# Substitutions in a nanobody designed against MutS2

The target was the bacterial endonuclease MutS2, possibly a single domain of it.

Target sequence: MDSKNVQTDAVELEPVEIEINGVLDLHQFSPKNTKDVVSVYLDECLALGIDTVRIIHGKGVGIQRQIVHSVLKRHPAVVEFKDADSWAGGWGATVVSLDLSHRLSEEQGV

Starting nanobody, numbered sequentially rather than by an antibody scheme: QVQLVESGGGVVQPGRSLRLSCAASGFIIVISVVGWYRQAPGKQRELVASIDGESGSTNYADSVKGRFTISRDNSKNTMYLQMNSLKPEDTAVYYCAKLKSFKDPTNVDYWGQGTQVTVSS

Here is the predicted structure of the unmutated complex.
């Protein structure tokens, strides 16, 4: 009996509901989808004027952290990123700073 | 705030094709359950197709199986309905939707505004 069984035994897992509030928890997502999830989440945050995002990927062997950092290095709106402070998850989470001037770059003059 | 915006509806002759698009904001399609519904005149709204974001599993109404295909462009946060071999009985308002679960098509979180598809000779 473990923490993943907090849902009812007879019911398949519901899709994870994500608020666009600046905190992205990756624990229930397939690593296959991490790149798209992170990229789209950052775009949604930009659209809402959120300039600081904390991405929770866990400590494990660091595979999800590496995937997240790869996405962040390529994302044009990312100014910088770093491991979270110890009170915010340490290296099990990444804090991302976004340049809000990119929220309108694809819309041109809006 | 969740938004779903449909496009691509229109009037076509039987046997032709249309592709509907649904642009999503406020949630992430690749990890969500999303689908297409339709409502013909005088009928109840019915599920046409759905896709479970994580697993990629799909479900289709028997009446459209083999003719319609649900798909996604996850990097654009957009889903599609390719409608081939259209028949007059496919005439309806088509809605994109975000569902709460893949197993229960009656449990819809959010609806789009709908787009009209009319198949007539």
């Amino acid at each position: 009996m473990d923490s993943k069984n907090v849902q009812t035994d007879a019911v398949e897992l519901e899709p994870v509901e994500i608020e666009i509030n600046g905190v992205l928890d990756l624990h229930q997502f397939s690593p296959k989808n991490t790149k798209d999830v992170v990229s789209v989440y950052l775009d949604e945050c930009l659209a809402l004027g959120i300039d600081t995002v904390r991405i929770i990927h866990g400590k494990g062997v660091g595979i999800q952290r590496q995937i997240v950092h790869s996405v962040l290095k390529r994302h044009p709106a990312v100014v910088e990123f770093k491991d979270a402070d110890s009170w915010a998850g340490g290296w099990g989470a990444t804090v991302v700073s976004l340049d809000l001037s990119h929220r309108l770059s694809e819309e041109q003059g809006v | 705030q969740v938004q779903l915006v449909e496009s691509g509806g229109g009037v076509v002759q039987p046997g032709r094709s249309l592709r509907l698009s649904c642009a999503a904001s406020g949630f992430i399609i690749v990890i969500s359950v999303v689908g297409w519904y339709r409502q013909a005149p005088g009928k109840q709204r019915e599920l046409v197709a759905s896709i479970d974001g994580e697993s990629g599993s799909t479900n289709y109404a028997d009446s459209v199986k083999g003719r319609f295909t649900i798909s996604r462009d996850n990097s654009k946060n957009t889903m599609y309905l390719q409608m081939n071999s259209l028949k007059p009985e496919d005439t309806a308002v088509y809605y994109c939707a975000k569902l709460k679960s893949f197993k229960d098509p009656t449990n819809v979180d959010y609806w789009g505004q709908g787009t009209q598809v009319t198949v007539s000779s």

All structures and binding outcomes described here were computed, and none was measured in a laboratory.

## Ile31→Val

Ile31→Val, in the nanobody's CDR1, was predicted to be neutral, and the starting design remained the parent sequence. Isoleucine had rested against target Ile18 and Phe29, whereas the shorter valine kept only Phe29. Binder Glu54 also lost a hydrogen bond, but binder Ile28 picked up the Ile18 contact, which may have compensated.

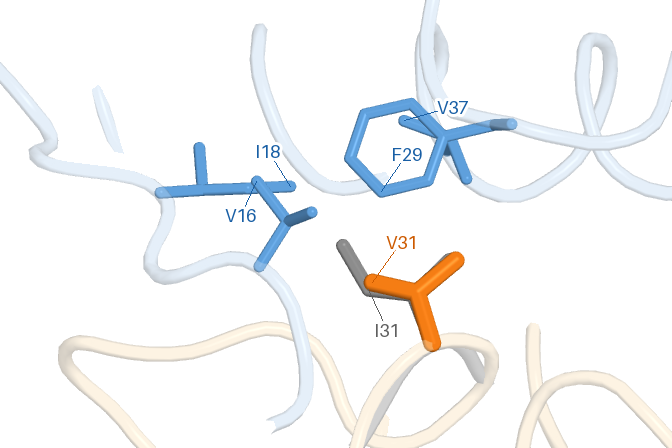
Ile31→Val, with the old side chain in gray, the new one in orange, and target Val16, Ile18, Phe29 and Val37 in blue. Each close-up shows one of several predicted models, with close polar atoms joined by dashes; the text goes by what most predictions agree on, which may be fewer bonds.

## Val33→Ala

Predicted affinity was essentially unchanged by Val33→Ala in CDR1. Alanine gave up valine's contact with target Pro15, while binder Glu54 gained a backbone hydrogen bond to target Lys32. The Pro15 contact appeared dispensable, but the substitution was not retained.

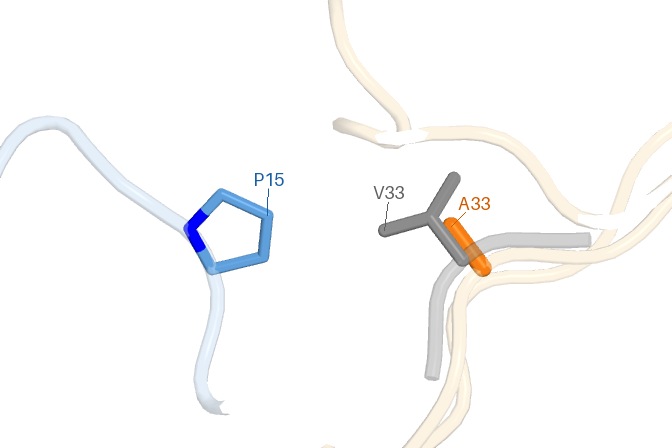
Val33→Ala beside target Pro15.

## Gly26→Ala

With Gly26→Ala in CDR1, predicted affinity fell sharply. Both residues made a backbone hydrogen bond to target Glu44, so the contacts did not explain the loss. The loop may need a conformation, or a close fit, that only glycine readily allows.

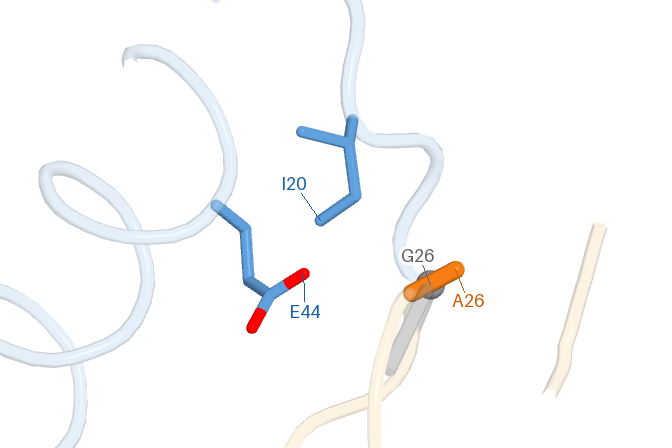
Gly26→Ala near target Ile20 and Glu44.

## Ile31→Leu

The Ile31→Leu mutant outperformed the parent sequence in silico and replaced it. Leucine kept the contacts with target Ile18 and Phe29, reached target Val37, and formed a main-chain hydrogen bond with target Val16. Binder Glu54 also gained packing against target Ser30 and a hydrogen bond to target Asn33. Moving the side-chain branch one carbon outward probably suited this hydrophobic patch and let the two backbones pair.

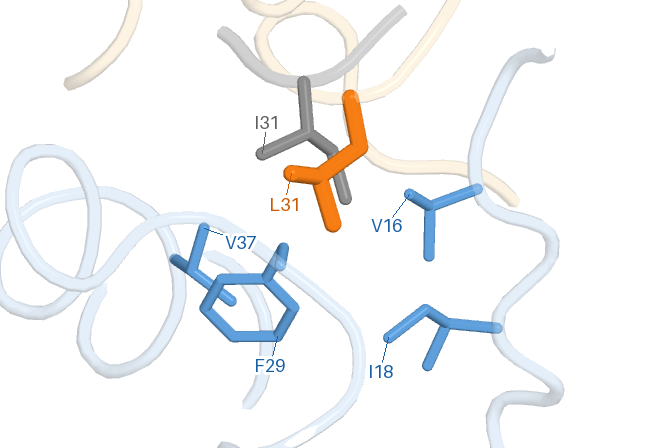
Ile31→Leu among target Val16, Ile18, Phe29 and Val37.

## Ile28→Tyr

Ile28→Tyr in CDR1 was predicted to be strongly deleterious. Isoleucine had lain against Val37, Val40 and Tyr41 on a target helix. The mutant could not be placed reliably on the target, so its contacts were unknown, but a bulky phenol ring may not fit this spot.

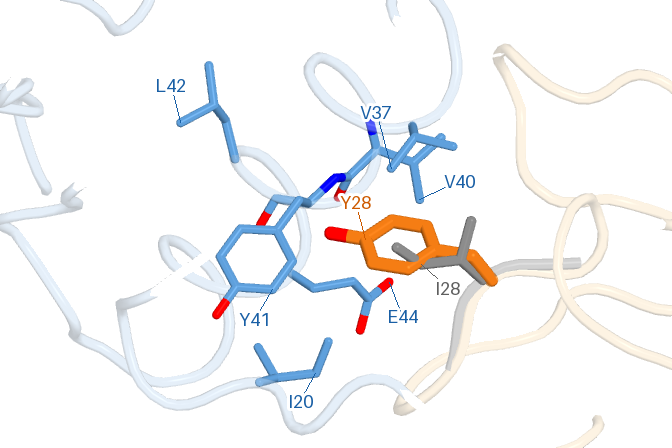
Ile28→Tyr, superimposed on the parent sequence's pose, with target Val37, Val40 and Tyr41.

## Lys98→Met

Predicted binding was much weaker after Lys98→Met in CDR3. Methionine still touched target Glu17 but could not replace lysine's salt bridge to it, and binder Glu54 lost its packing against target Ser30. Since lysine and methionine are similar in size, the positive charge was probably what mattered.

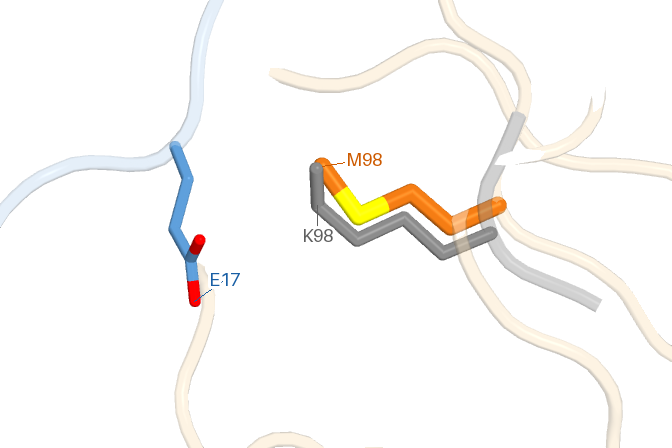
Lys98→Met beside target Glu17.

## Lys100→Gln

The CDR3 substitution Lys100→Gln was predicted to be neutral and was not carried forward. Both residues merely grazed target Pro15. Unlike binder Lys98, this lysine had no salt bridge to lose.

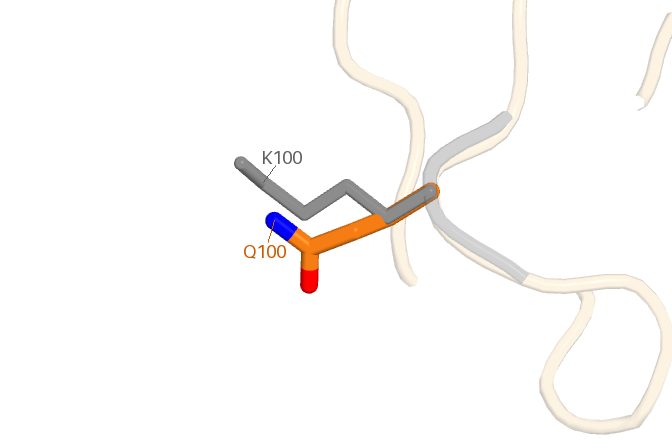
Lys100→Gln, with the earlier binder superimposed on the mutant's pose and no target residue near enough to draw.

## Phe102→Pro

Phe102→Pro, also in CDR3, left predicted affinity about level. Phenylalanine had no persistent partner at this stage, and proline settled against target Pro15. That added contact brought no evident advantage, and phenylalanine stayed.

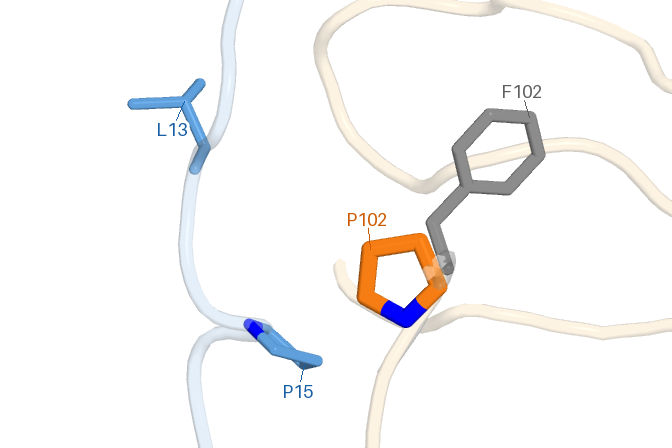
Phe102→Pro near target Leu13 and Pro15, with the earlier binder superimposed on the mutant's pose.

## Leu31→Gln

The Leu31→Gln mutant underperformed by a wide margin in silico. Glutamine still met target Ile18 and Phe29 but lost target Val37 and the main-chain bond to target Val16. Binder Ile28 also parted from Val37. A polar amide was probably costly to bury among these nonpolar side chains.

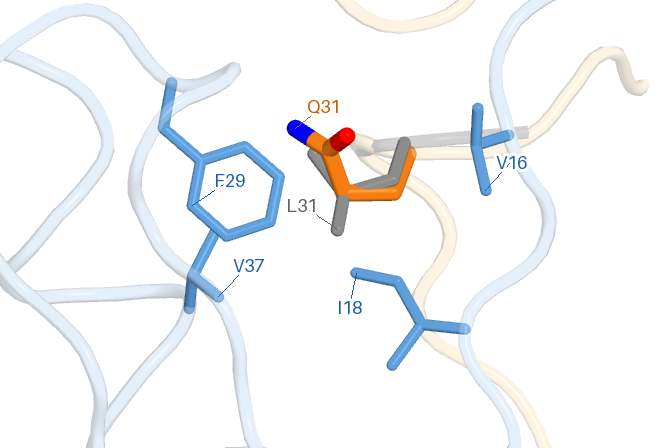
Leu31→Gln among target Val16, Ile18, Phe29 and Val37.

## Glu54→Ser

Predicted affinity fell steeply with Glu54→Ser in CDR2. Glutamate had lain against target Phe29 and Ser30, hydrogen-bonding to the Ser30 backbone and to target Asn33. Serine only brushed Asn33 and was apparently too short to sustain this network. Binder Ile28 again lost target Val37.

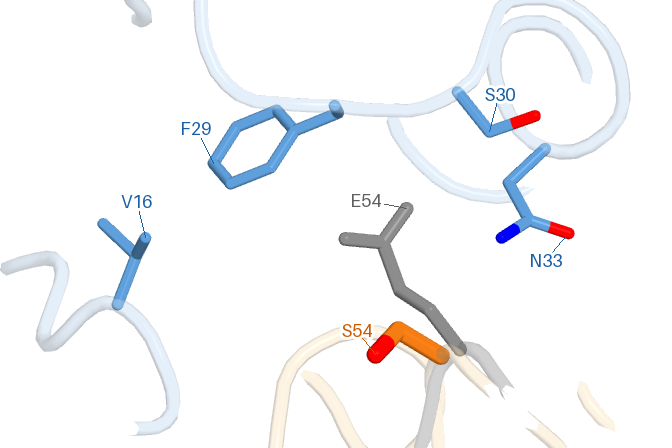
Glu54→Ser near target Phe29, Ser30 and Asn33.

## Val33→Glu

Val33→Glu was predicted to be deleterious. Valine made only glancing contact with target Pro15 in this parent sequence, and glutamate found no lasting partner. Because alanine had been tolerated earlier, the likelier cause was the charge, introduced near an acidic stretch of the target.

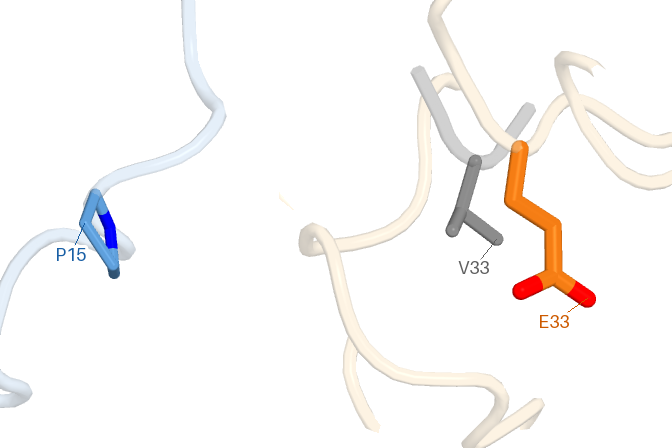
Val33→Glu beside target Pro15.

## Asp52→Ser

Predicted affinity rose with Asp52→Ser in CDR2, and this mutant, still carrying Leu31, became the parent sequence. Serine sat against target Leu13, which aspartate had scarcely reached. Binder Val33 gained contact with target Glu14, and binder Glu54 gained both packing and a main-chain hydrogen bond with target Glu12. Removing a negative charge plausibly let this glutamate-rich segment lie closer, although serine's smaller size may also have helped.

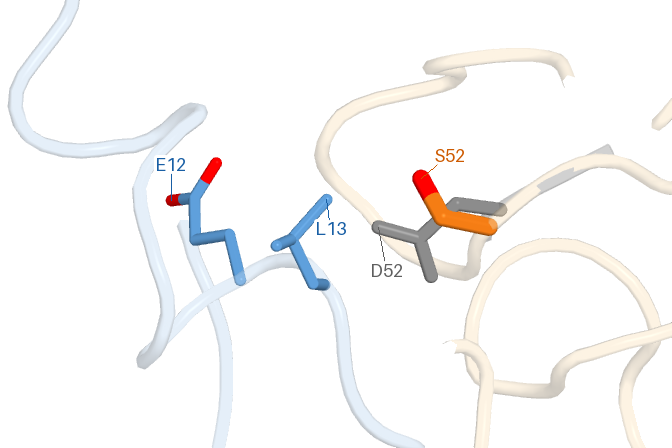
Asp52→Ser beside target Glu12 and Leu13.

## Glu54→Phe

Glu54→Phe made predicted binding far weaker. Despite the nearby like charge of target Glu12, glutamate had hydrogen-bonded with that residue and with target Ser30, Lys32 and Asn33, partly through backbone atoms. No dependable binding geometry emerged for the mutant. A rigid, nonpolar ring was presumably a poor match for this largely polar site.

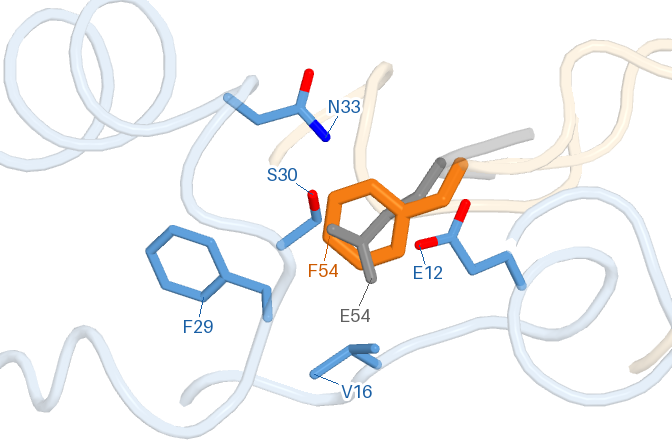
Glu54→Phe, superimposed on the parent sequence's pose, with target Glu12, Phe29, Ser30 and Asn33.

## Val33→Arg

The Val33→Arg mutant underperformed in silico. Valine had contacted target Glu14 and Pro15, whereas arginine only skimmed Pro15 and formed no salt bridge. Binder Ser52 lost target Leu13, and binder Glu54 lost its packing and main-chain bond with target Glu12. With both charges disfavored, position 33 seemed to prefer a small, uncharged side chain.

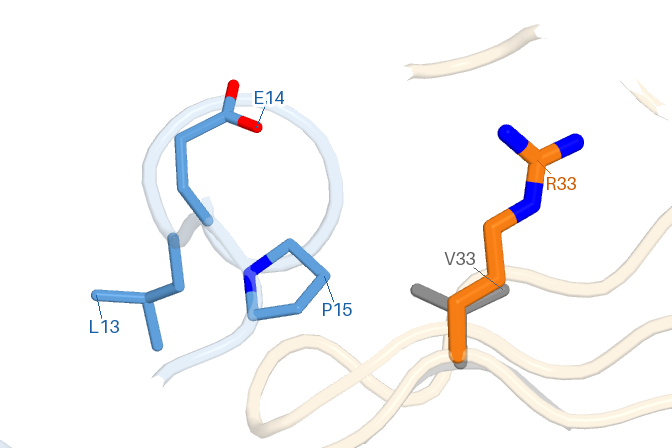
Val33→Arg near target Leu13, Glu14 and Pro15.

## Leu31→Ile

The reversion Leu31→Ile weakened predicted binding. Isoleucine held target Ile18 and Phe29 but gave up Val37 and the main-chain bond to Val16. Binder residues 33, 52 and 54 also lost contacts along target residues 12 to 14, suggesting that leucine helped to seat that segment as well.

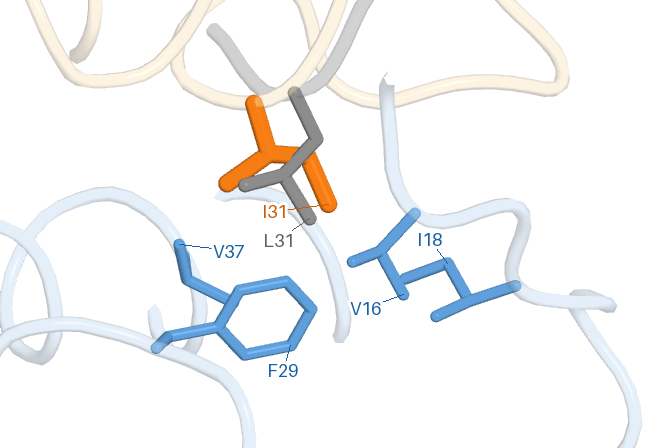
Leu31→Ile among target Val16, Ile18, Phe29 and Val37.

## Glu54→Gln

Glu54→Gln was predicted to be deleterious. Glutamine preserved the contact with target Phe29 and the bond to the target's Ser30 backbone, but not the bonds to Glu12, Lys32 or Asn33. Binder Leu31 gained packing against target Val16, while binder Val33, Ser52 and Ser55 each lost a contact. Any relief of charge repulsion was apparently outweighed by the network that the carboxylate supported.

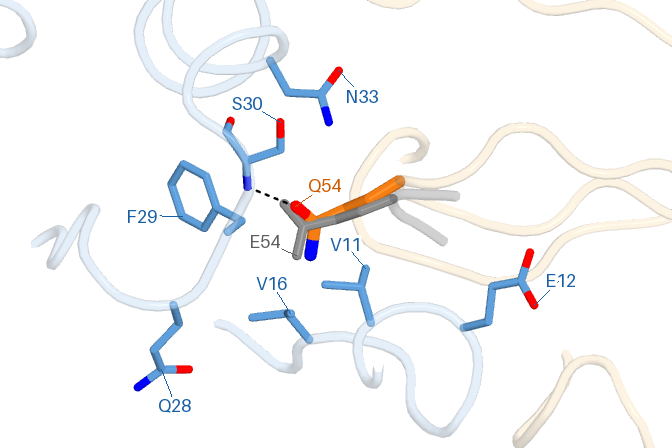
Glu54→Gln near target Glu12, Phe29, Ser30 and Asn33.

## Phe102→Lys

Predicted affinity fell with Phe102→Lys. In this parent sequence, phenylalanine lay against target Leu13 and made a backbone hydrogen bond to target Glu14. Lysine kept neither interaction, and binder residues 33, 52 and 54 lost contacts with the same segment, although binder Leu31 gained packing against target Val16. Nonpolar contact seemed more useful here than a positive charge.

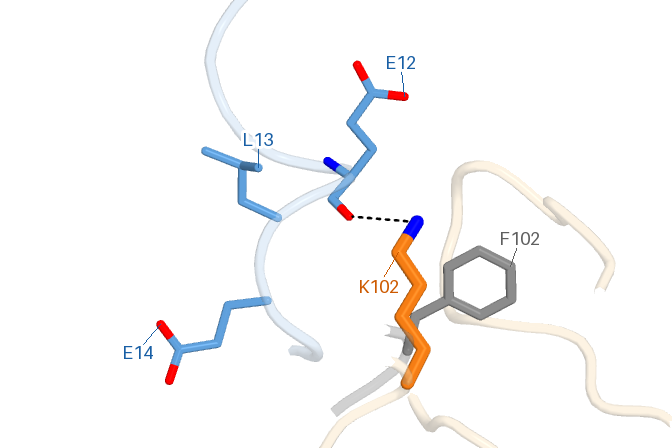
Phe102→Lys near target Glu12, Leu13 and Glu14.

## Leu31→Phe

The Leu31→Phe mutant underperformed the parent sequence in silico. Phenylalanine kept all of leucine's contacts, and binder Ile28 gained target Ile20. However, binder Glu54 lost its packing against target Glu12 and Phe29 and its bond to the target's Ser30 backbone. The larger ring may have been accommodated at the expense of this adjoining site.

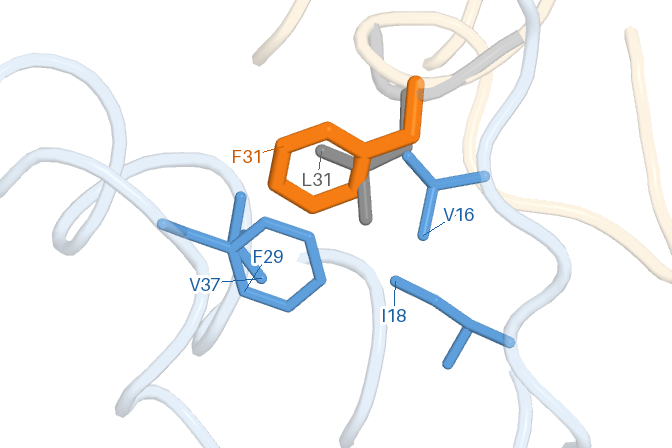
Leu31→Phe among target Val16, Ile18, Phe29 and Val37.

## The design carrying Ile31→Leu and Asp52→Ser

The best design overall combined Ile31→Leu and Asp52→Ser. It far outperformed the starting nanobody in silico, and its interface was modelled with confidence.

Final sequence: QVQLVESGGGVVQPGRSLRLSCAASGFIIVLSVVGWYRQAPGKQRELVASISGESGSTNYADSVKGRFTISRDNSKNTMYLQMNSLKPEDTAVYYCAKLKSFKDPTNVDYWGQGTQVTVSS

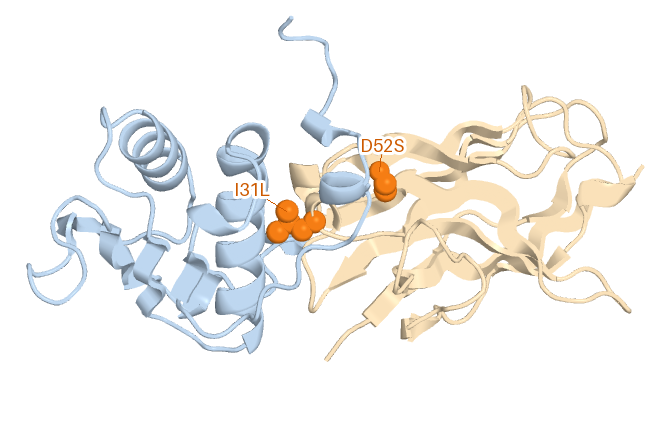
The final complex, with the target in pale blue, the binder in pale orange, and the side chains from Ile31→Leu and Asp52→Ser as orange spheres.

## What the target favors in a binder

The predictions favored medium-sized aliphatic side chains on the target's hydrophobic surface: binder Ile28 against Val37, Val40 and Tyr41, and binder Leu31 against Ile18, Phe29 and Val37. The key polar contacts came from binder Glu54, with its hydrogen-bond network, and binder Lys98, paired with target Glu17. Glycine was preferred to alanine at binder position 26.

Along target residues 12 to 15, the predictions favored uncharged partners despite the local acidity: serine at binder position 52, a small nonpolar residue at 33, and a nonpolar one at 102. They argued against adding charge at those positions, placing aromatic rings at binder positions 28, 31 or 54, putting a polar or β-branched residue at 31, shortening or neutralizing Glu54, and removing the charge of Lys98.